# Side-chain recognition between a minibinder and the toxin RelE

The target was RelE, the toxin of a bacterial addiction module, and the starting design was a 75-residue minibinder.

Target sequence: MKKYKIYHSARFDGELAKFDLDFQRRVDKIEGQLVDNPYTGDPLNVKWFREKRIGKYRVYYLIYEDFSAVFMVGISEKKDQQRVINTIRLMFDFFKKEIGDLFDDKDIT

Starting binder sequence: DSALYAYIRPIMAKPNPGMTDTAKILEAIAKNNGFDFANLTEAQQDIVMRDFFKIVRDLGGDDKEDAPRDRSELQ

In silico complex, binder last:
């Protein structure tokens, strides 16, 4: 059974730190579920771009099958959802490069 | 572009800027170029993202903070 590794952007961590401990624990539980099956979130634009809901908030992530990786990239209120989705879509190539560079930074060259 | 930089600078100065803040910046860049943010062509997308990273760099932003950080341990 395939397991996924969870990665965070620094921007995601900065957003998460603004929330109370109960919210942070709900994000932790979500990430535990994503380790086993990241496709449990609602798909947005493409099957590898998904969201989870916590009350009025949305937690956005990308699935990189080639690296067995989940990249947590943002949190927003529902009212800002479309502008954040559009923004993440513009950043797809940037995020793909960043995750790819992470796996290229190994000391095996 | 001084009006654009004056708009963006306080957004970037926030202690923990998030994706909504990035969205405001990208929307402002698109508007400054005369583009419709909701309907960018591929060429317009390239211009917006090139301008974004240039402005982030010019204003002393930390584009390395978007690099993935390992969060795989949940115990």
């Amino acid at each position: 059974m395939k397991k996924y590794k969870i990665y965070h952007s620094a921007r995601f961590d900065g957003e998460l730190a603004k929330f109370d401990l109960d919210f942070q624990r709900r994000v932790d539980k979500i990430e535990g579920q994503l380790v086993d099956n990241p496709y449990t979130g609602d798909p947005l634009n493409v099957k590898w771009f998904r969201e989870k809901r916590i009350g009025k908030y949305r937690v956005y992530y990308l699935i990189y099958e080639d690296f067995s990786a989940v990249f947590m990239v943002g949190i927003s209120e529902k009212k800002d959802q479309q502008r954040v989705i559009n923004t993440i879509r513009l950043m797809f190539d940037f995020f793909k490069k960043e995750i790819g560079d992470l796996f290229d930074d190994k000391d095996i060259t | 572009d001084s009006a654009l930089y004056a708009y963006i600078r306080p957004i970037m100065a926030k202690p923990n800027p998030g994706m909504t803040d990035t969205a405001k910046i990208l929307e402002a860049i698109a508007k400054n170029n005369g583009f419709d943010f909701a309907n960018l062509t591929e060429a317009q997308q390239d211009i917006v993202m090139r301008d974004f990273f240039k402005i982030v760099r010019d204003l002393g932003g930390d584009d390395k903070e978007d690099a993935p950080r390992d969060r795989s341990e949940l115990q």

All structures and outcomes described here were predicted by computation, and none was tested experimentally.

The binder sat on RelE in two ways. Its second helix laid M19, T22, A23 and L26 against the target helix around T87, while its E27 formed a salt bridge with target R83. Alongside, binder F37, L40, Q45 and M49 gathered around target L90. The binder's C-terminal loop then followed the target's N-terminal strand, making backbone hydrogen bonds and settling P68 among target Y7, F71, E98, I99 and L102.

## Trial 1: D66T

The D66T variant was compared with the starting design, and its predicted binding was judged equivalent. In the binder's C-terminal loop, D66 had rested against target R11 and F94 and formed a salt bridge with the arginine. Neutral threonine only grazed target A10 and E98, and binder E65 lost its backbone hydrogen bond to target A10. The contacts did not explain why these losses cost so little. The starting design remained the current lead.

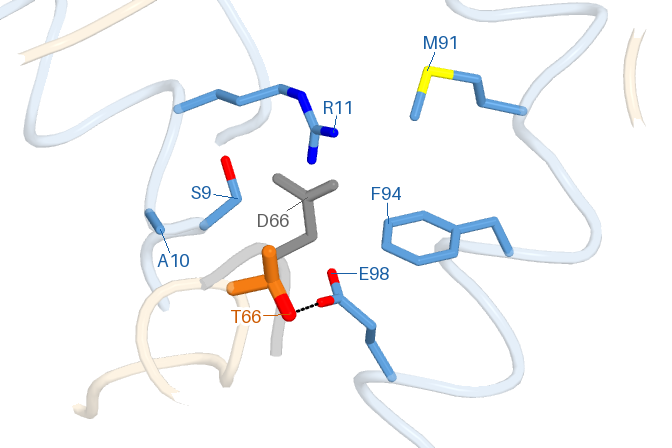
D66T near target R11, F94 and E98, with the old side chain in gray, the new one in orange and target residues in blue. Only one of the repeated predictions is pictured each time, with dashes for its possible hydrogen bonds; the text goes by what most predictions agree on, which may be fewer bonds.

## Trial 2: E27N and D70N

Against the current lead, E27N with D70N was predicted to give a far poorer binder. E27, in the second helix, had paired with target R83, and loop residue D70 had lain against target Y7. The variant could not be placed reliably on RelE and was dropped. Losing the charge opposite R83 was a plausible cause, but neither mutation was tested alone.

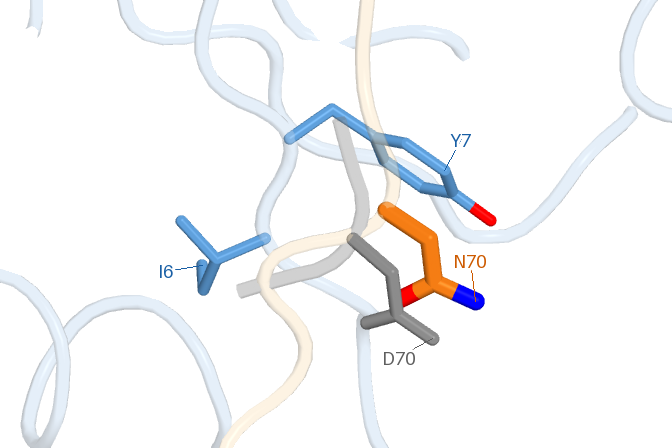
D70N beside target I6 and Y7.

## Trial 3: M19Y

Against RelE, M19Y made for a better binder in the model. This second-helix methionine had contacted target V84, T87, I88 and M91. Tyrosine kept the first three and reached target R11, V73 and F95, although a backbone hydrogen bond to target E15 was lost. Elsewhere, binder P17 gained a backbone hydrogen bond to target R11, and binder K64 a salt bridge with target E98. The benefit may have come from these adjustments as much as from the ring. The variant became the current lead.

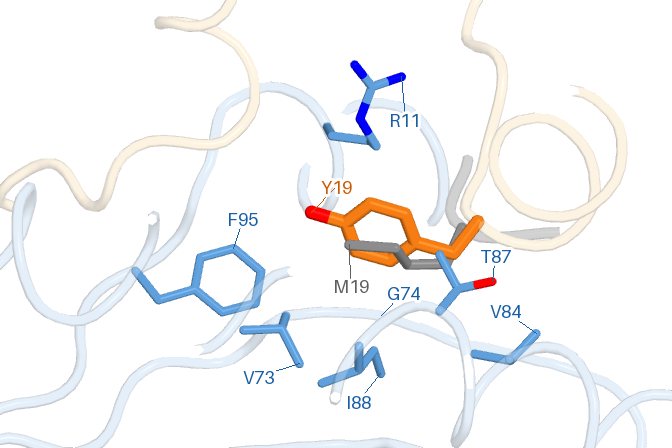
M19Y among target R11, V73, V84, T87, I88 and F95.

## Trial 4: D63P

The D63P mutation boosted predicted affinity for the target. The loop aspartate had leaned on target F94, which proline only brushed, while neighbouring binder K64 settled against target E98. Because proline restricts the backbone, it may have helped shape the loop for binding; removing a charge from beside an aromatic ring may also have contributed. D63P joined M19Y in the current lead.

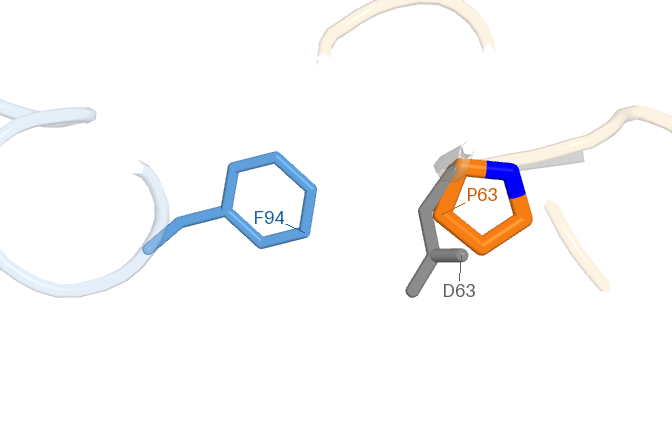
D63P next to target F94.

## Trial 5: T20K

The binder with T20K matched the current lead in computed binding. Threonine in the second helix had touched target D80, and lysine added a salt bridge to that contact. Such a pair often barely repays the cost of shedding water and ordering a flexible side chain, which may have been the case here. T20K was not kept.

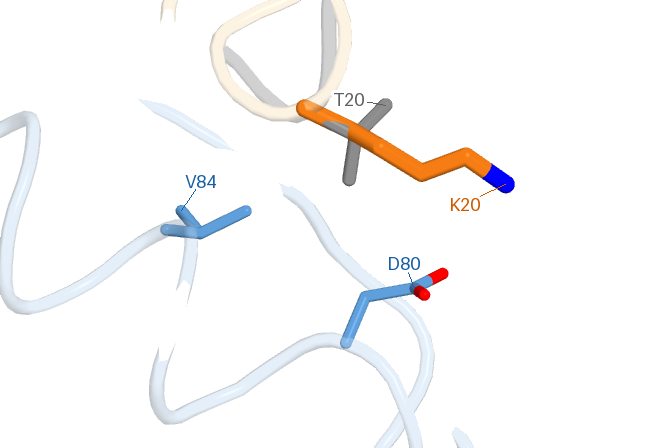
T20K with target D80 and V84.

## Trial 6: R69Q

Owing to R69Q, the modelled complex weakened greatly. The loop arginine had touched target A10 and formed a salt bridge with target D13. Glutamine lost both interactions and retained only the backbone hydrogen bond to target H8. This suggested that the loop, in this version of the binder, depended on the arginine side chain. The current lead kept R69.

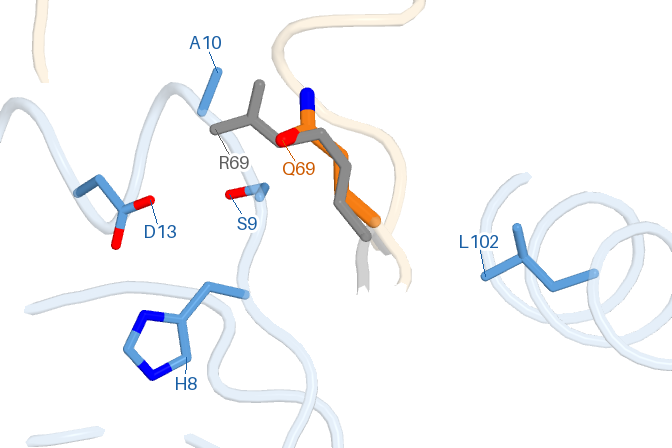
R69Q near target H8, A10 and D13.

## Trial 7: D66F

The D66F variant was assessed against the current lead, and its predicted binding was about the same. Phenylalanine met target R11, M91 and F94, as aspartate had, but could not form the salt bridge with R11. Together with D66T, this implied that the charge at this loop position was dispensable. D66 was retained.

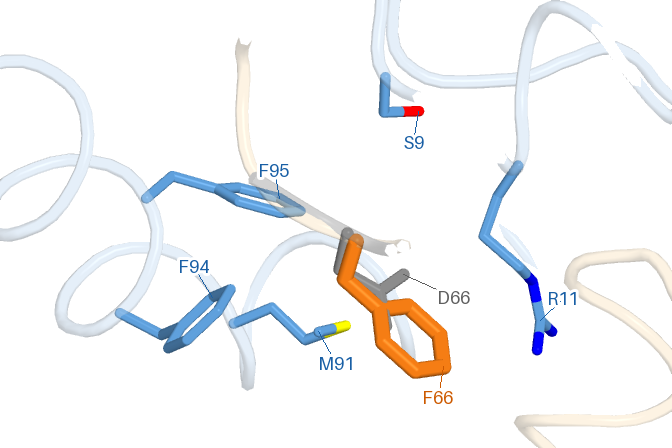
D66F beside target R11, M91 and F94.

## Trial 8: N16S and T20Y

Relative to the current lead, N16S with T20Y was predicted to leave a poorer binder. In the loop before the second helix, serine preserved asparagine's contact with target G14 and its backbone hydrogen bond to target K18. Tyrosine stayed against target D80 and added packing and a hydrogen bond with target R83. These contacts offered no clear reason for the decline, and both mutations were discarded.

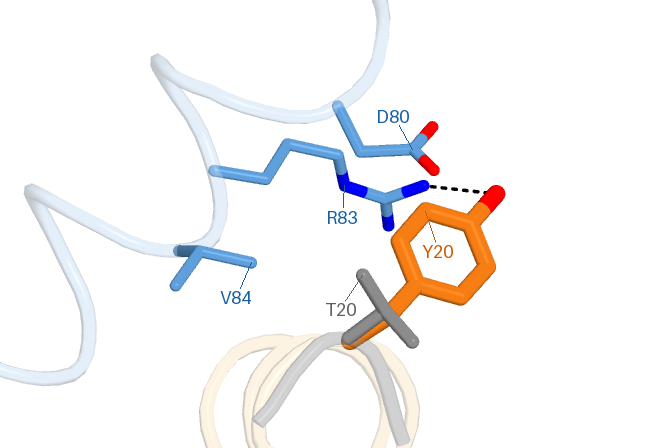
T20Y with target D80, R83 and V84.

## Trial 9: E65N and A67L

Against the target, E65N with A67L made for a far worse binder in the prediction. Asparagine kept the loop's backbone hydrogen bonds to target A10 and R11 but gave up glutamate's salt bridge with R11. Leucine lay against target E98, as alanine had, while binder K64 lost its packing there. Either the missing charge or the added bulk could have been responsible. Neither mutation was carried forward.

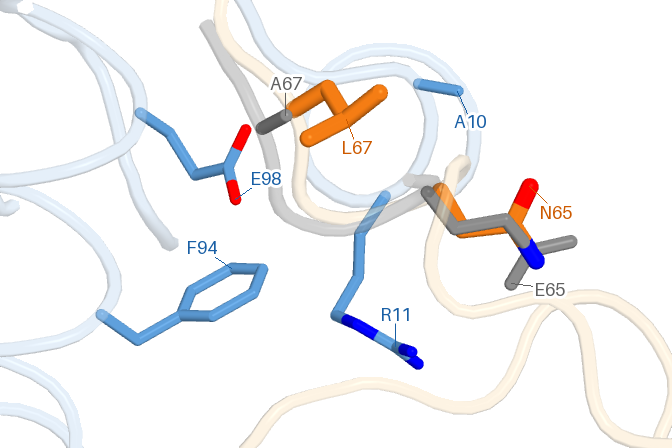
E65N and A67L near target A10, R11, F94 and E98.

## Trial 10: F37Y

The F37Y mutation left predicted affinity essentially unchanged. Both rings rested on target L90 from the loop between the binder's second and third helices. The added hydroxyl found no new partner on RelE, so the shared aromatic surface was probably what counted. The current lead kept F37.

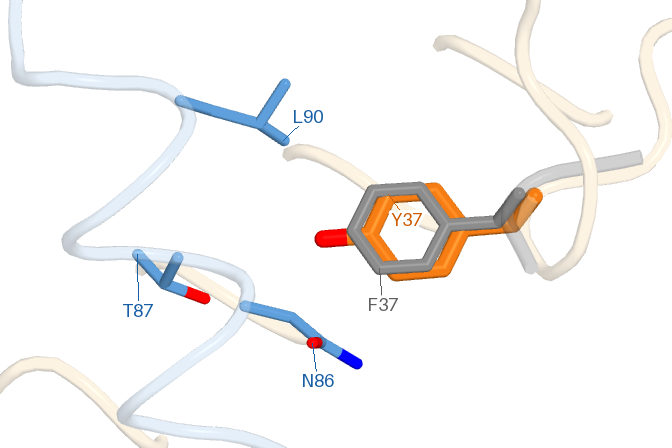
F37Y beside target N86, T87 and L90.

## Trial 11: A23D and D66P

The binder with A23D and D66P was predicted to underperform the current lead by a wide margin. A23, in the second helix, had sat against target R83, and D66 against target R11, M91 and F94. No dependable bound arrangement emerged, so the new contacts were unknown. Aspartate may have fitted poorly in alanine's place, or proline may have distorted the loop where threonine and phenylalanine had been tolerated. The pair was rejected.

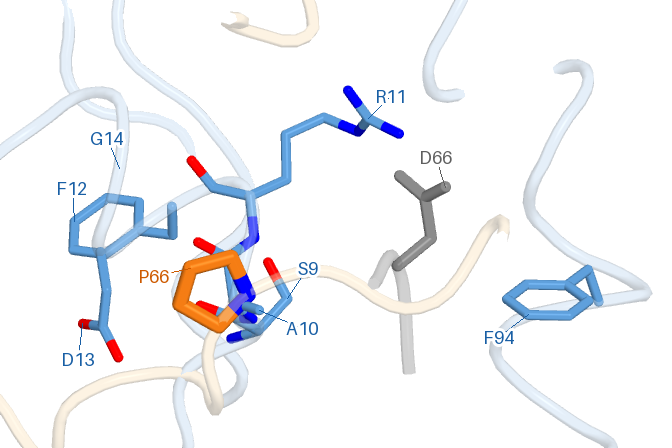
D66P, with the variant laid onto the earlier design's pose, near target A10, R11 and F94.

## Trial 12: R69Q and D70P

With R69Q and D70P, the modelled complex stayed about as strong as before. Glutamine again lost the contacts with target A10 and D13. Proline gave up aspartate's salt bridge with target K5 but remained against target Y7. Nearby, binder P68 regained target Y7, and binder R71 gained a backbone hydrogen bond to target I6 and a salt bridge with target D28. Since R69Q alone had been very costly in the same background, D70P appeared to compensate, perhaps by holding the loop along the target strand. The current lead did not change.

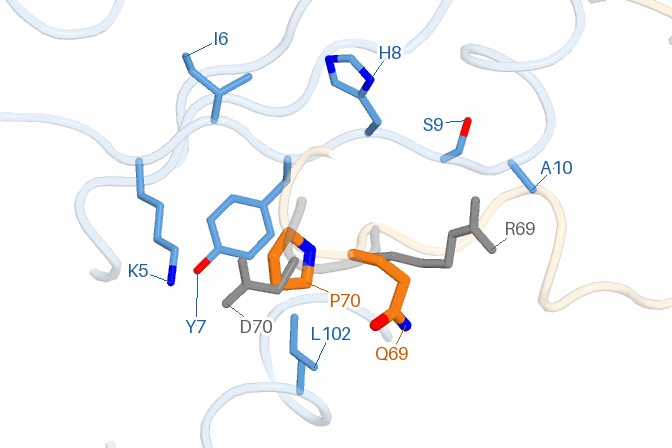
R69Q and D70P along target K5, I6, Y7, H8 and A10.

## Trial 13: Y19M and D70P

The variant with Y19M and D70P was compared with the current lead, and its predicted binding was judged better. The restored methionine gave up target R11 and V73, kept V84, T87 and I88, and recovered the backbone hydrogen bond to target E15. Proline again lay against target Y7, joined by binder P68. Trial 12 made D70P a likely contributor, although the two effects were not separated here. This variant, carrying D63P and D70P, became the current lead.

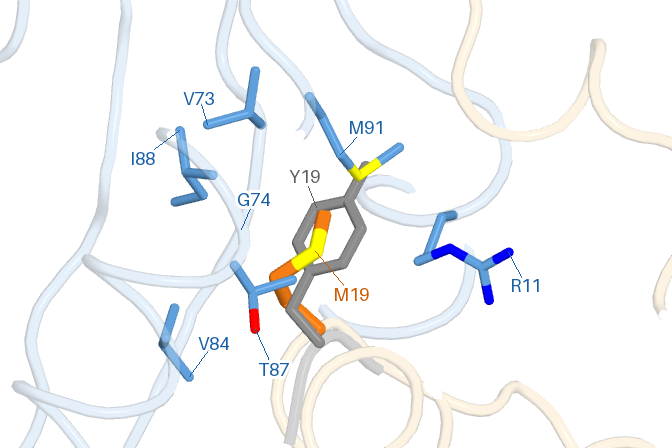
Y19M among target R11, V73, V84, T87 and I88.

## Trial 14: K24G and P68D

Against the current lead, K24G with P68D was expected to yield a far poorer binder. Binder position 24 only skimmed target R83 with either residue. P68, however, had nestled among target Y7, F71, E98 and I99, whereas aspartate lay against target S9 and hydrogen-bonded to the backbone of target A10. A carboxylate probably suited proline's largely nonpolar site badly, though glycine could also have destabilized the second helix. Both mutations were set aside.

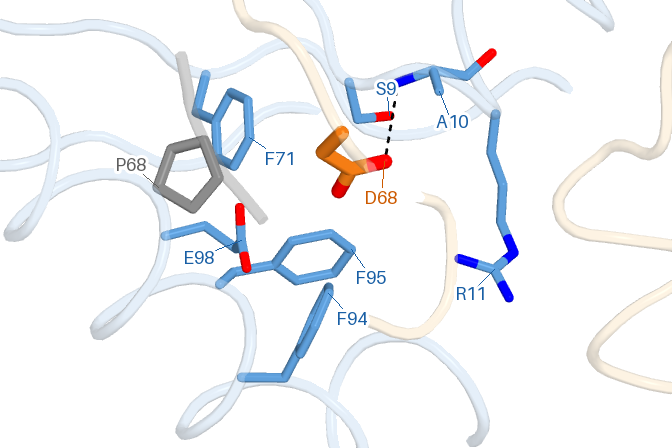
P68D, with the old binder laid onto the new pose, near target S9, A10, F71 and E98.

## Trial 15: L26V

Against RelE, L26V made for an equivalent binder in the model. The shorter side chain still reached target T87 from the second helix. Binder M19 and T22 lost contact with that threonine, while binder A23 gained contacts with it and with target V84. The helix seemed to absorb the change by redistributing its packing. L26 was retained.

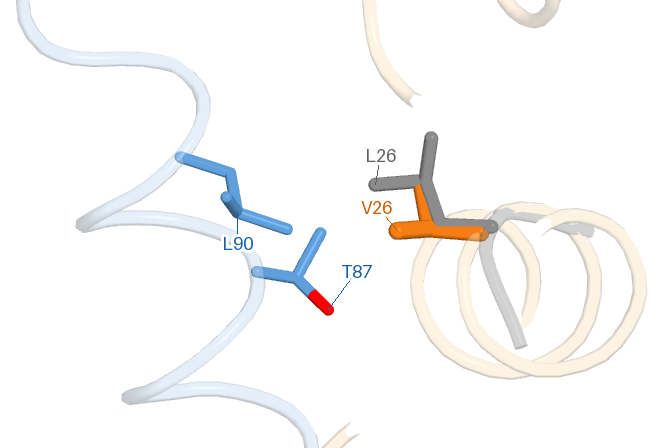
L26V next to target T87 and L90.

## Trial 16: T20V and R69Q

Together, T20V and R69Q spared predicted affinity for the target. Valine, similar in shape to threonine, kept the contact with target D80. Glutamine once more lost target A10 and D13 while keeping the backbone bond to target H8. As in trial 12, binder P70 may have made the arginine less necessary, although help from valine could not be excluded. Neither mutation was adopted.

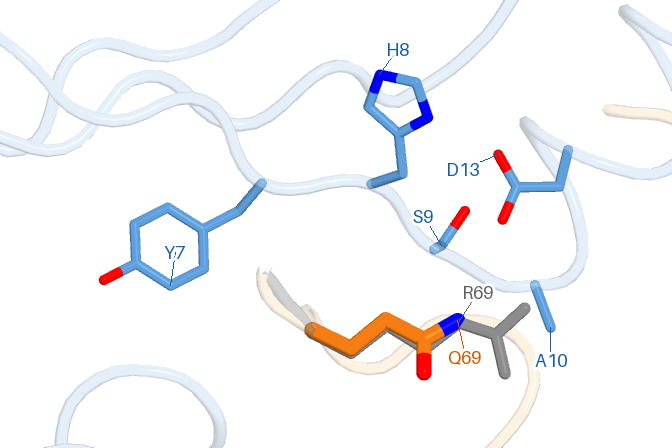
R69Q alongside target Y7, H8, A10 and D13.

## Trial 17: E27T and R69N

The binder with E27T and R69N fell far short of the current lead in computed binding. Threonine lost the salt bridge with target R83 and scarcely reached it. Asparagine kept only the backbone bond to target H8, and the adjoining loop loosened: binder P70 left target Y7, and binder R71 lost its backbone bond to target I6. Either site could have accounted for the decline, and the variant was dropped.

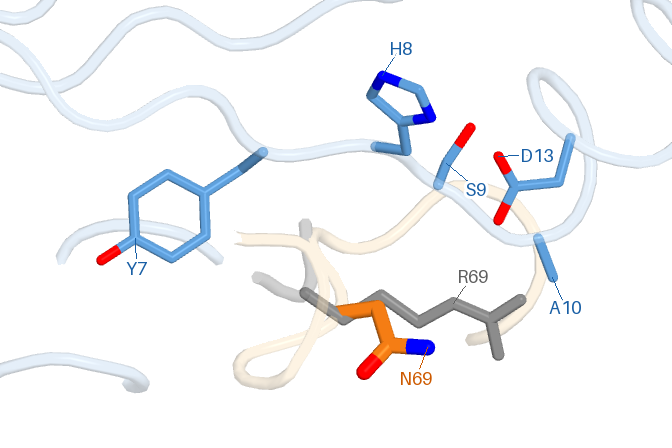
R69N alongside target Y7, H8, A10 and D13.

## What RelE wanted from a binder

The best design overall came from trial 13. It differed from the start only by D63P and D70P, and was predicted to bind far better, with a confidently modelled interface.

Final binder sequence: DSALYAYIRPIMAKPNPGMTDTAKILEAIAKNNGFDFANLTEAQQDIVMRDFFKIVRDLGGDPKEDAPRPRSELQ

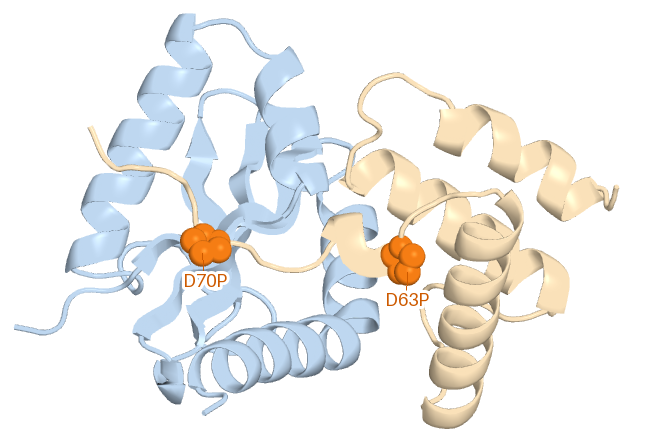
The whole final complex, with the target in pale blue, the binder in pale orange and the D63P and D70P side chains as orange spheres.

On the target's helical face, the predictions favored largely nonpolar packing: binder M19 against target V84, T87 and I88, leucine or valine at binder position 26, an aromatic ring at 37 against target L90, and binder F53 against target F94. Tyrosine was also accommodated at binder position 19, while added polar contacts at 20 brought no evident benefit. The predictions supported keeping binder E27 opposite target R83, since both variants lacking it fared far worse, although each carried a second mutation.

Along the target strand, the predictions favored a binder loop with prolines at 63 and 70, backbone hydrogen bonds from 65, 69 and 71, and P68 seated by target Y7, F71 and I99. Arginine was the safest choice at binder position 69, where glutamine was tolerated only alongside P70, whereas position 66 did not need its charge. The combinations to avoid, besides those replacing E27, were A23D with D66P, K24G with P68D, E65N with A67L and, less severely, N16S with T20Y; in none could the predicted loss be assigned to a single mutation.